# Side-chain edits in a nanobody against a Microbacterium excisionase family protein

The site on this excisionase family DNA-binding protein from Microbacterium mixes exposed hydrophobic side chains with acidic and basic ones, much of it along β-strands. A binder must cover the nonpolar surface without leaving nearby charges or backbone groups short of partners. All structures and outcomes here are computed, and no affinity measurement supports them.

Target sequence: MTNTSTGKANADERRLLTPAEVAAKLGVTENALAIWRYYRRGPNFFKLGRAVRYDALEVEQFKEDNAQICRHDIRNLRRR

Starting nanobody (VHH): QVQLVESGGGLVQAGGSLRLSCAASGSISLIIQMGWYRQAPGKQREVVATSYNDGNINYADSVKGRFTISRDNDKNTVDLQMNNLKPEDTADYYCRAALLISEGYYLNYWGQGTQVTVSS

Predicted structure:
């Protein structure tokens, strides 16, 4: 639930995550992330200029959605 | 300051459709993402569909093929067309916008939510 107040609530500031940061969070290599990006799998990403960035909320959701699927079992990611 | 206003929720029979709409207003410089999230009772909030300003669109696996997100950058709106609704889609649906503020940081804005209830 969002609040409707103005002021301090509008300072809900977050970082755009780099591929290195995401790889560390997921326990994978940056190369694995790059392969996932090529096949449109793994956490969703976007480009800011030429830089690949990840929305922290999307990375967190990816971790939760894939908690039952072991991250060592990348076969399920490829089928998507 | 930015305000998000959602509409379109309600009660619908299984198999039915709803269209959610969200409009952002205020001092809007650059919205890098608009999307829809949902939270069912007793569960964590989850992503439903997101649209980034570079054209990337993402869907949760549970809604792929049934839901369609669309974004109008001129009106700063994001819609979610929900087809073939199922009881498990019942949740509060929240609009979110991410506004770029500087080198690698953004501000989150959330709407107040709109309830979707799917009855069998």
């Amino acid at each position: 639930m969002t609040n409707t107040s103005t002021g301090k609530a509008n300072a809900d500031e977050r970082r755009l995550l780099t591929p290195a940061e995401v790889a560390a969070k997921l326990g994978v290599t940056e190369n694995a992330l790059a392969i996932w990006r090529y096949y449109r799998r793994g956490p969703n990403f976007f480009k800011l200029g030429r830089a690949v960035r990840y929305d922290a909320l999307e990375v967190e959701q990816f971790k939760e959605d894939n908690a039952q699927i072991c991250r060592h079992d990348i076969r399920n990611l490829r089928r998507r | 300051q930015v305000q998000l206003v959602e509409s379109g929720g309600g009660l619908v029979q299984a198999g039915g459709s709803l269209r959610l709409s969200c409009a952002a207003s205020g001092s809007i410089s650059l919205i890098i993402q608009m999307g829809w999230y949902r939270q069912a009772p007793g569960k964590q909030r989850e992503v439903v569909a997101t649209s980034y300003n570079d054209g990337n669109i993402n869907y949760a696996d549970s809604v792929k093929g049934r839901f369609t997100i669309s974004r109008d950058n001129d009106k700063n709106t994001v819609d979610l067309q929900m087809n073939n609704l199922k009881p498990e889609d019942t949740a509060d649906y929240y609009c979110r916008a991410a506004l770029l503020i500087s080198e690698g940081y953004y501000l989150n804005y959330w709407g107040q939510g709109t309830q979707v209830t799917v009855s069998s």

Residues are numbered sequentially along each chain, not by an antibody scheme. Each variant is compared with the parent sequence, the best design up to that point. Edited residues always belong to the binder.

Variant 1. Tyr105→Asn edits a CDR3 residue that lies against target Glu13 and Arg15 and hydrogen-bonds to the latter. Predicted affinity is essentially unchanged, and the parent sequence stays. Asn105 hydrogen-bonds to Glu13 instead, which may offset the lost ring contacts.

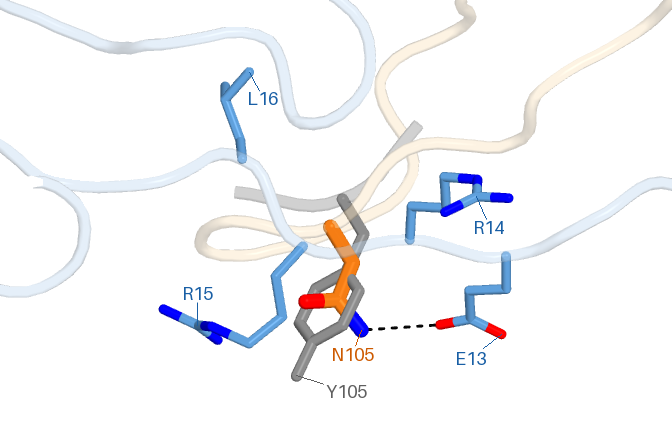
Tyr105→Asn beside target Glu13 and Arg15, with the old side chain gray, the new one orange and target residues blue. Each close-up shows one of several predicted models, with close polar atoms joined by dashes; only those that persist from model to model count as bonds in the text.

Variant 2. Asn108→Gly removes a CDR3 side chain that touches target Asp12 and Arg14, at a position whose backbone pairs with that of Asp12. Predicted affinity falls sharply, and the edit is dropped. No reliable binding pose emerges, so the contacts cannot explain the loss in this background.

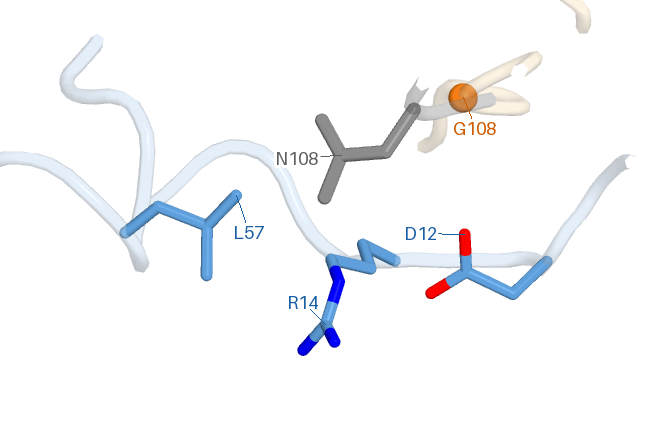
Asn108→Gly with target Asp12, Arg14 and Leu57.

Variant 3. Asn58→Tyr enlarges a CDR2 residue that rests against target Asn44. The variant ranks higher and becomes the parent sequence. Tyr58 keeps that contact, extends to target Phe45 and hydrogen-bonds to its backbone. The added surface and polar anchor apparently outweigh the loss of hydrogen bonds from binder Val47 to target Gln61 and binder Asn56 to Phe45.

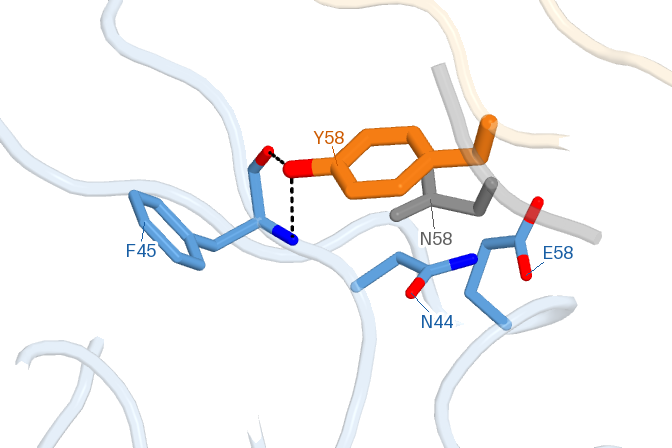
Asn58→Tyr with target Asn44, Phe45 and Glu58.

Variant 4. Tyr52→Trp replaces a CDR2 ring that contacts target Phe46 and Asp55 and hydrogen-bonds to Asp55. The calculation disfavors it, so Tyr52 stays. Trp52 touches both residues and target Glu58 but makes no hydrogen bond, and binder Arg96 loses contact with target Leu57. Extra bulk seems a poor substitute for a hydroxyl beside these carboxylates.

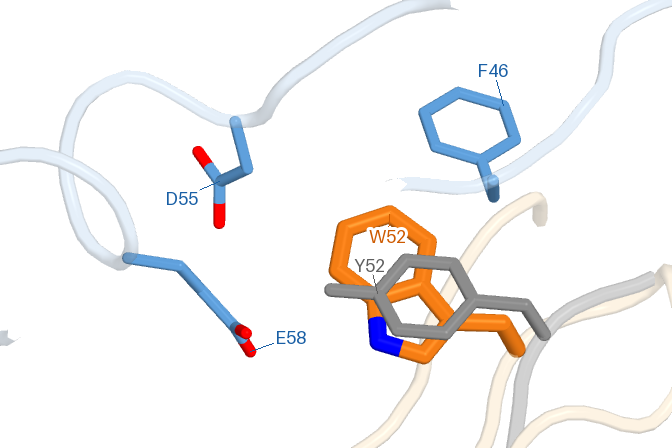
Tyr52→Trp with target Phe46, Asp55 and Glu58.

Variant 5. Gln33→Leu and Gly104→Tyr are made together. Gln33, in CDR1, only grazes target Asp55 and Glu58, while Gly104, in CDR3, pairs with the backbone of target Leu16. Predicted affinity rises, and both edits enter the parent sequence. Leu33 settles against Asp55, and Tyr104 keeps the backbone pairing while covering target Thr18. Binder Thr50 and Asn56 gain hydrogen bonds to target Glu58 and Arg40, respectively, as Tyr52 loses its bond to Asp55. More buried surface is a plausible cause, but neither edit can be credited alone.

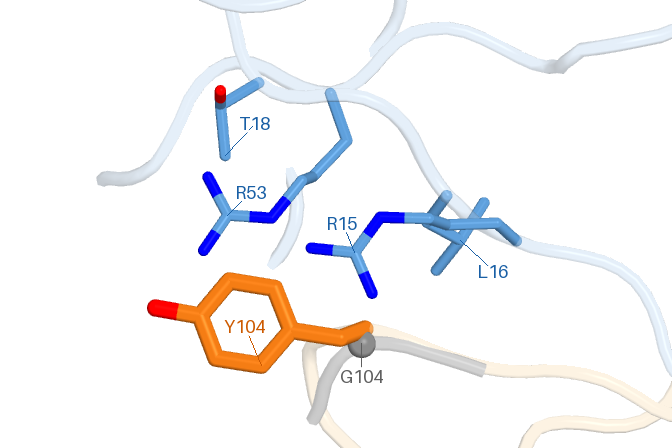
Gly104→Tyr with target Arg15, Leu16, Thr18 and Arg53.

Variant 6. Glu103→Leu removes a CDR3 charge that forms a salt bridge with target Arg53, alongside a backbone hydrogen bond to the same residue. The variant ranks about level with the parent sequence, which is retained. Leu103 preserves the backbone bond and reaches target Leu48, suggesting a roughly even trade of ion pair for hydrophobic contact.

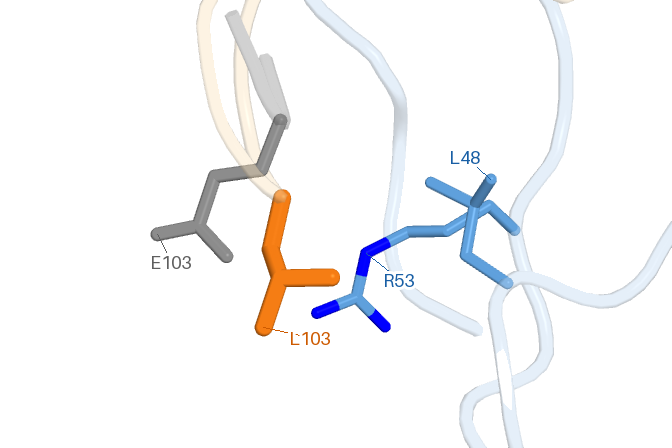
Glu103→Leu with target Leu48 and Arg53.

Variant 7. Asn108→Lys lengthens and charges a residue that hydrogen-bonds to target Asp12 through both backbone and side chain and touches Arg14. The edit is predicted to destabilize the complex severely and is rejected. The variant has no dependable pose. Lysine could in principle pair with Asp12, but crowding or repulsion near Arg14 may prevail.

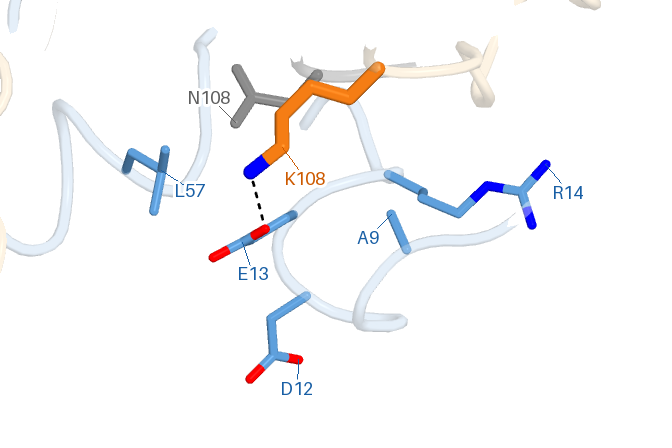
Asn108→Lys with target Asp12, Glu13 and Arg14.

Variant 8. Tyr52→Ser shortens the CDR2 residue that now lies against target Phe46 and hydrogen-bonds to Glu58. Predicted affinity decreases steeply, and the parent sequence stands. Ser52 still touches Phe46, but its hydroxyl apparently cannot reach Glu58. Binder Leu33 and Asp54 also lose contacts, and Tyr58 its bond to target Phe45, suggesting that the ring supports its neighbors.

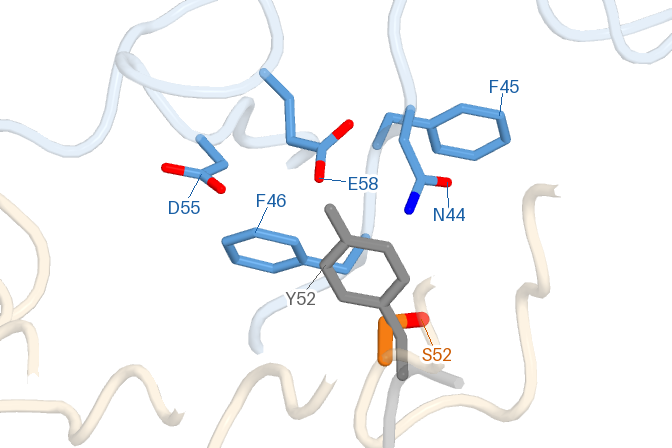
Tyr52→Ser with target Phe46, Asp55 and Glu58.

Variant 9. Asn108→Gly is tested again, now with Leu33, Tyr58 and Tyr104 present, removing the side chain that bonds to target Asp12 and touches Arg14. This time the calculation favors it, and it joins the parent sequence. Gly108 keeps the backbone pairing with Asp12, and framework Tyr37 gains contact with target Leu57. However, binder Arg96 loses its salt bridge to target Asp55 and approaches the like-charged Arg14, while Leu33 and Thr50 lose packing. These contacts do not readily explain the gain. The earlier edits may hold the binder well enough for glycine's flexibility to become useful.

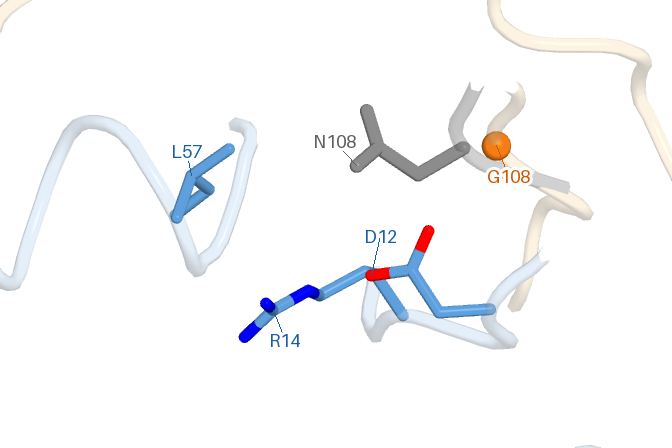
Asn108→Gly with target Asp12, Arg14 and Leu57.

Variant 10. Asn53→Ile makes a CDR2 residue hydrophobic where it only brushes target Phe46 and Lys47. Predicted affinity holds about steady, and Asn53 remains. Ile53 sits against Phe46, and binder Leu33 and Val47 gain contacts, but Asn56 lets go of target Arg40 and Tyr58 of Phe45. The gains and losses appear to cancel.

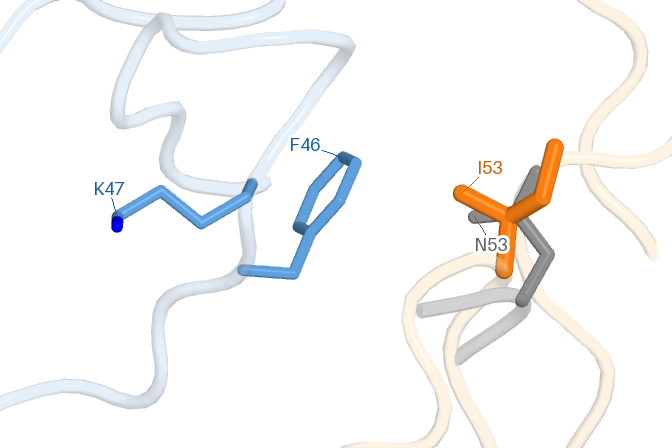
Asn53→Ile with target Phe46 and Lys47.

Variant 11. Tyr58→Ser and Tyr106→Arg replace rings in CDR2 and CDR3. Tyr58 now contacts target Arg40, Asn44, Phe45 and Arg80. Tyr106 pairs with the backbone of target Arg14, lies against Arg14, Leu16 and Asp55, and hydrogen-bonds to Asp55. The variant ranks far lower and is discarded. No trustworthy pose is obtained. Lost aromatic surface and a new positive charge near Arg14 are possible causes, but the edits cannot be separated.

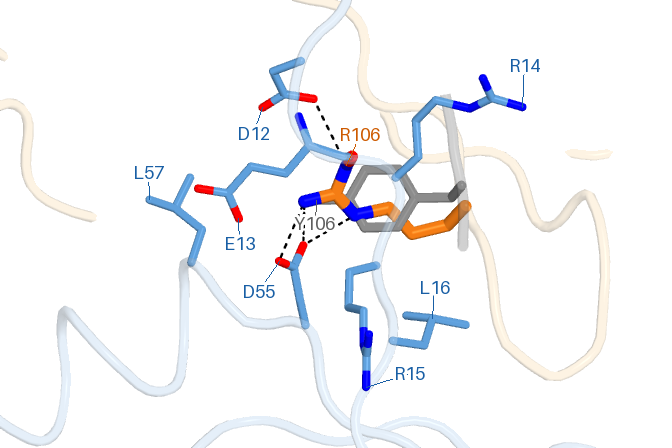
Tyr106→Arg with target Arg14, Leu16 and Asp55.

Variant 12. Thr50→Ala and Tyr58→Phe each remove a CDR2 hydroxyl. Thr50 lightly touches target Asn44 and Glu58, while Tyr58 spans its broad patch and bonds to the Phe45 backbone. Predicted affinity falls, and neither edit is kept. Ala50 makes no persistent contact, Phe58 retains only Asn44, and framework Lys64 loses its bond to the backbone of target Arg79. The tyrosine hydroxyl may position the ring, although Ala50 could share responsibility.

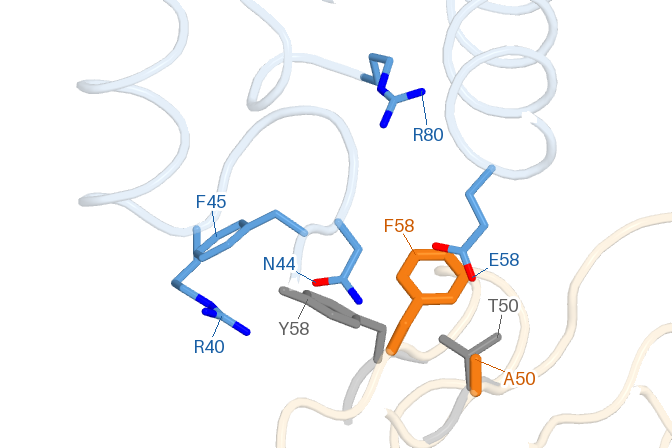
Tyr58→Phe and Thr50→Ala with target Arg40, Asn44, Phe45, Glu58 and Arg80.

Variant 13. Ile32→Val trims a CDR1 residue touching target Leu16 and Phe46, and Asn56→Asp charges a CDR2 residue hydrogen-bonded to target Arg40. The pair is strongly disfavored by the calculation and is not adopted. Asp56 forms a salt bridge with Arg40, but Val32 no longer reaches Leu16, and binder Tyr58 leaves target Phe45. An exposed ion pair may not repay the lost packing, though either edit could be responsible.

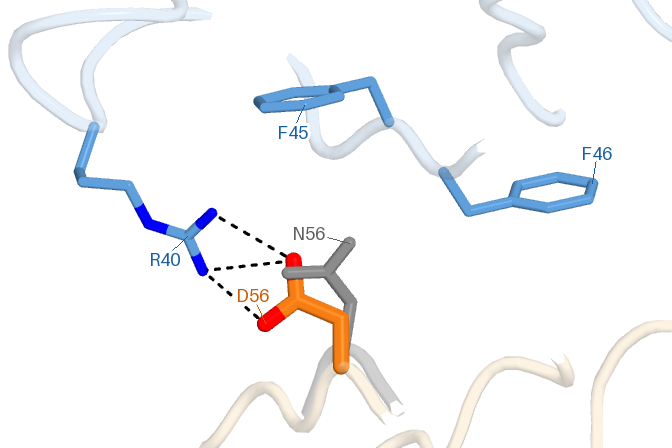
Asn56→Asp with target Arg40, Phe45 and Phe46.

Variant 14. Tyr106→His and Gly108→Lys alter CDR3 residues that pair with the backbones of target Arg14 and Asp12, respectively; Tyr106 also contacts Leu16 and bonds to Asp55. Predicted affinity drops heavily, leaving the parent sequence in place. The pose is again uncertain. Lys108 was strongly disfavored alone in variant 7, so the result says little about histidine itself.

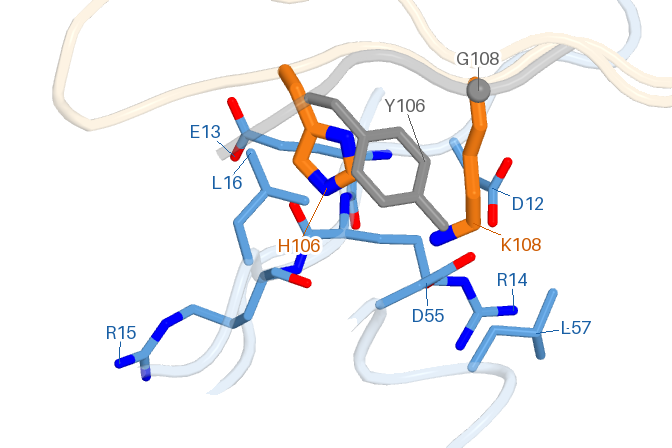
Tyr106→His and Gly108→Lys laid onto the parent's pose, with target Asp12, Arg14, Leu16 and Asp55.

Variant 15. Tyr52→Phe removes the hydroxyl bonded to target Glu58, and Tyr58→Arg replaces the ring spanning target Arg40, Asn44, Phe45 and Arg80. Together they are predicted to destabilize the complex greatly, and both are rejected. Phe52 contacts Asn44 and Phe46 but has no bond to Glu58. Arg58 hydrogen-bonds to Asn44 yet sits near the positive Arg40, and binder Lys64 releases target Arg79. Both repulsion and lost hydrogen bonds may contribute.

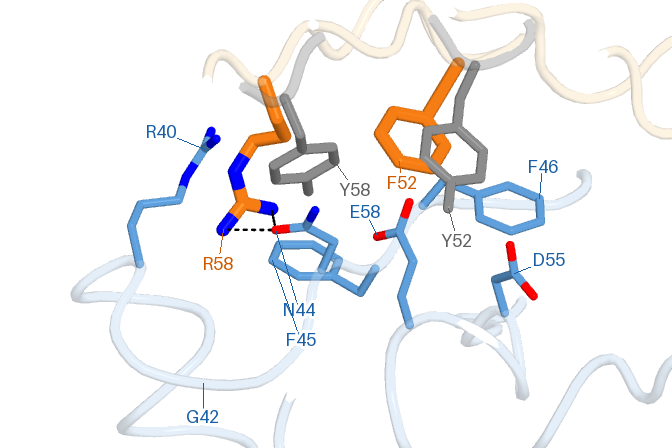
Tyr58→Arg and Tyr52→Phe with target Arg40, Asn44, Phe46 and Glu58.

Variant 16. Tyr52→Leu puts an aliphatic side chain in place of the ring that touches target Phe46 and bonds to Glu58. The variant ranks much lower, and Tyr52 is retained. Leu52 has no stable target contact, binder Asp54 loses target Phe46 and Lys47, and binder Tyr37 loses Leu57. Hydrophobicity alone appears insufficient here.

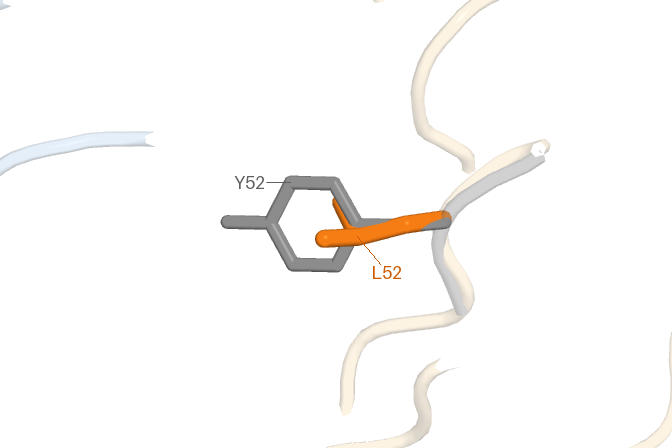
Tyr52→Leu, with the parent binder laid onto the variant's pose.

The best design overall is variant 9, carrying Gln33→Leu, Asn58→Tyr, Gly104→Tyr and Asn108→Gly. It ranks far above the start in predicted affinity, and its interface is modelled with confidence.

Final sequence: QVQLVESGGGLVQAGGSLRLSCAASGSISLIILMGWYRQAPGKQREVVATSYNDGNIYYADSVKGRFTISRDNDKNTVDLQMNNLKPEDTADYYCRAALLISEYYYLGYWGQGTQVTVSS

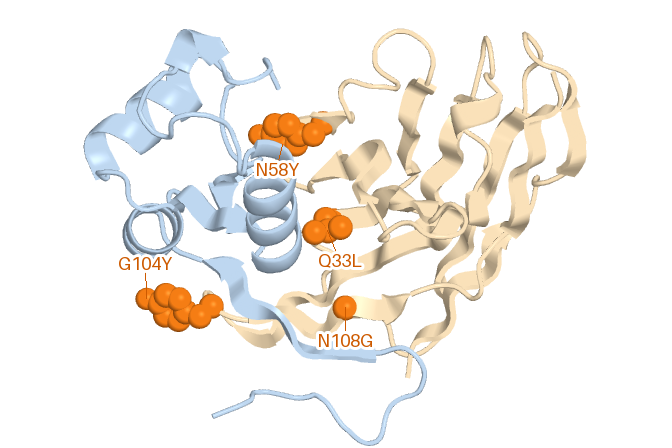
The final complex, with the target pale blue, the binder pale orange and side chains that differ from the start as orange spheres.

The predictions favor a binder that pairs backbone to backbone with the target's strand, joining binder positions 104, 106, 108 and 110 to target Leu16, Arg14, Asp12 and Asn10. Tyr106 adds packing and a bond to target Asp55, though it is never edited alone. Tyr104 covers target Thr18, and glycine suits position 108 only in the background containing the other accepted edits.

In CDR2, the predictions favor tyrosine at 52 and 58, apparently because each offers a ring for packing and a hydroxyl for a polar partner: target Glu58 for Tyr52, and the Phe45 backbone for Tyr58. Binder Ile32, Leu100, and the framework pair Tyr37 and Trp110 cover the target's hydrophobic Leu16, Phe46, Leu48 and Leu57. Positions 53, 103 and 105 tolerate the substitutions tried. The calculation argues against tryptophan, serine or leucine at 52 and lysine at 108. On the weaker evidence of paired edits, it also argues against shortening Ile32, replacing Tyr58 or Tyr106, and adding positive charge beside target Arg14 or Arg40.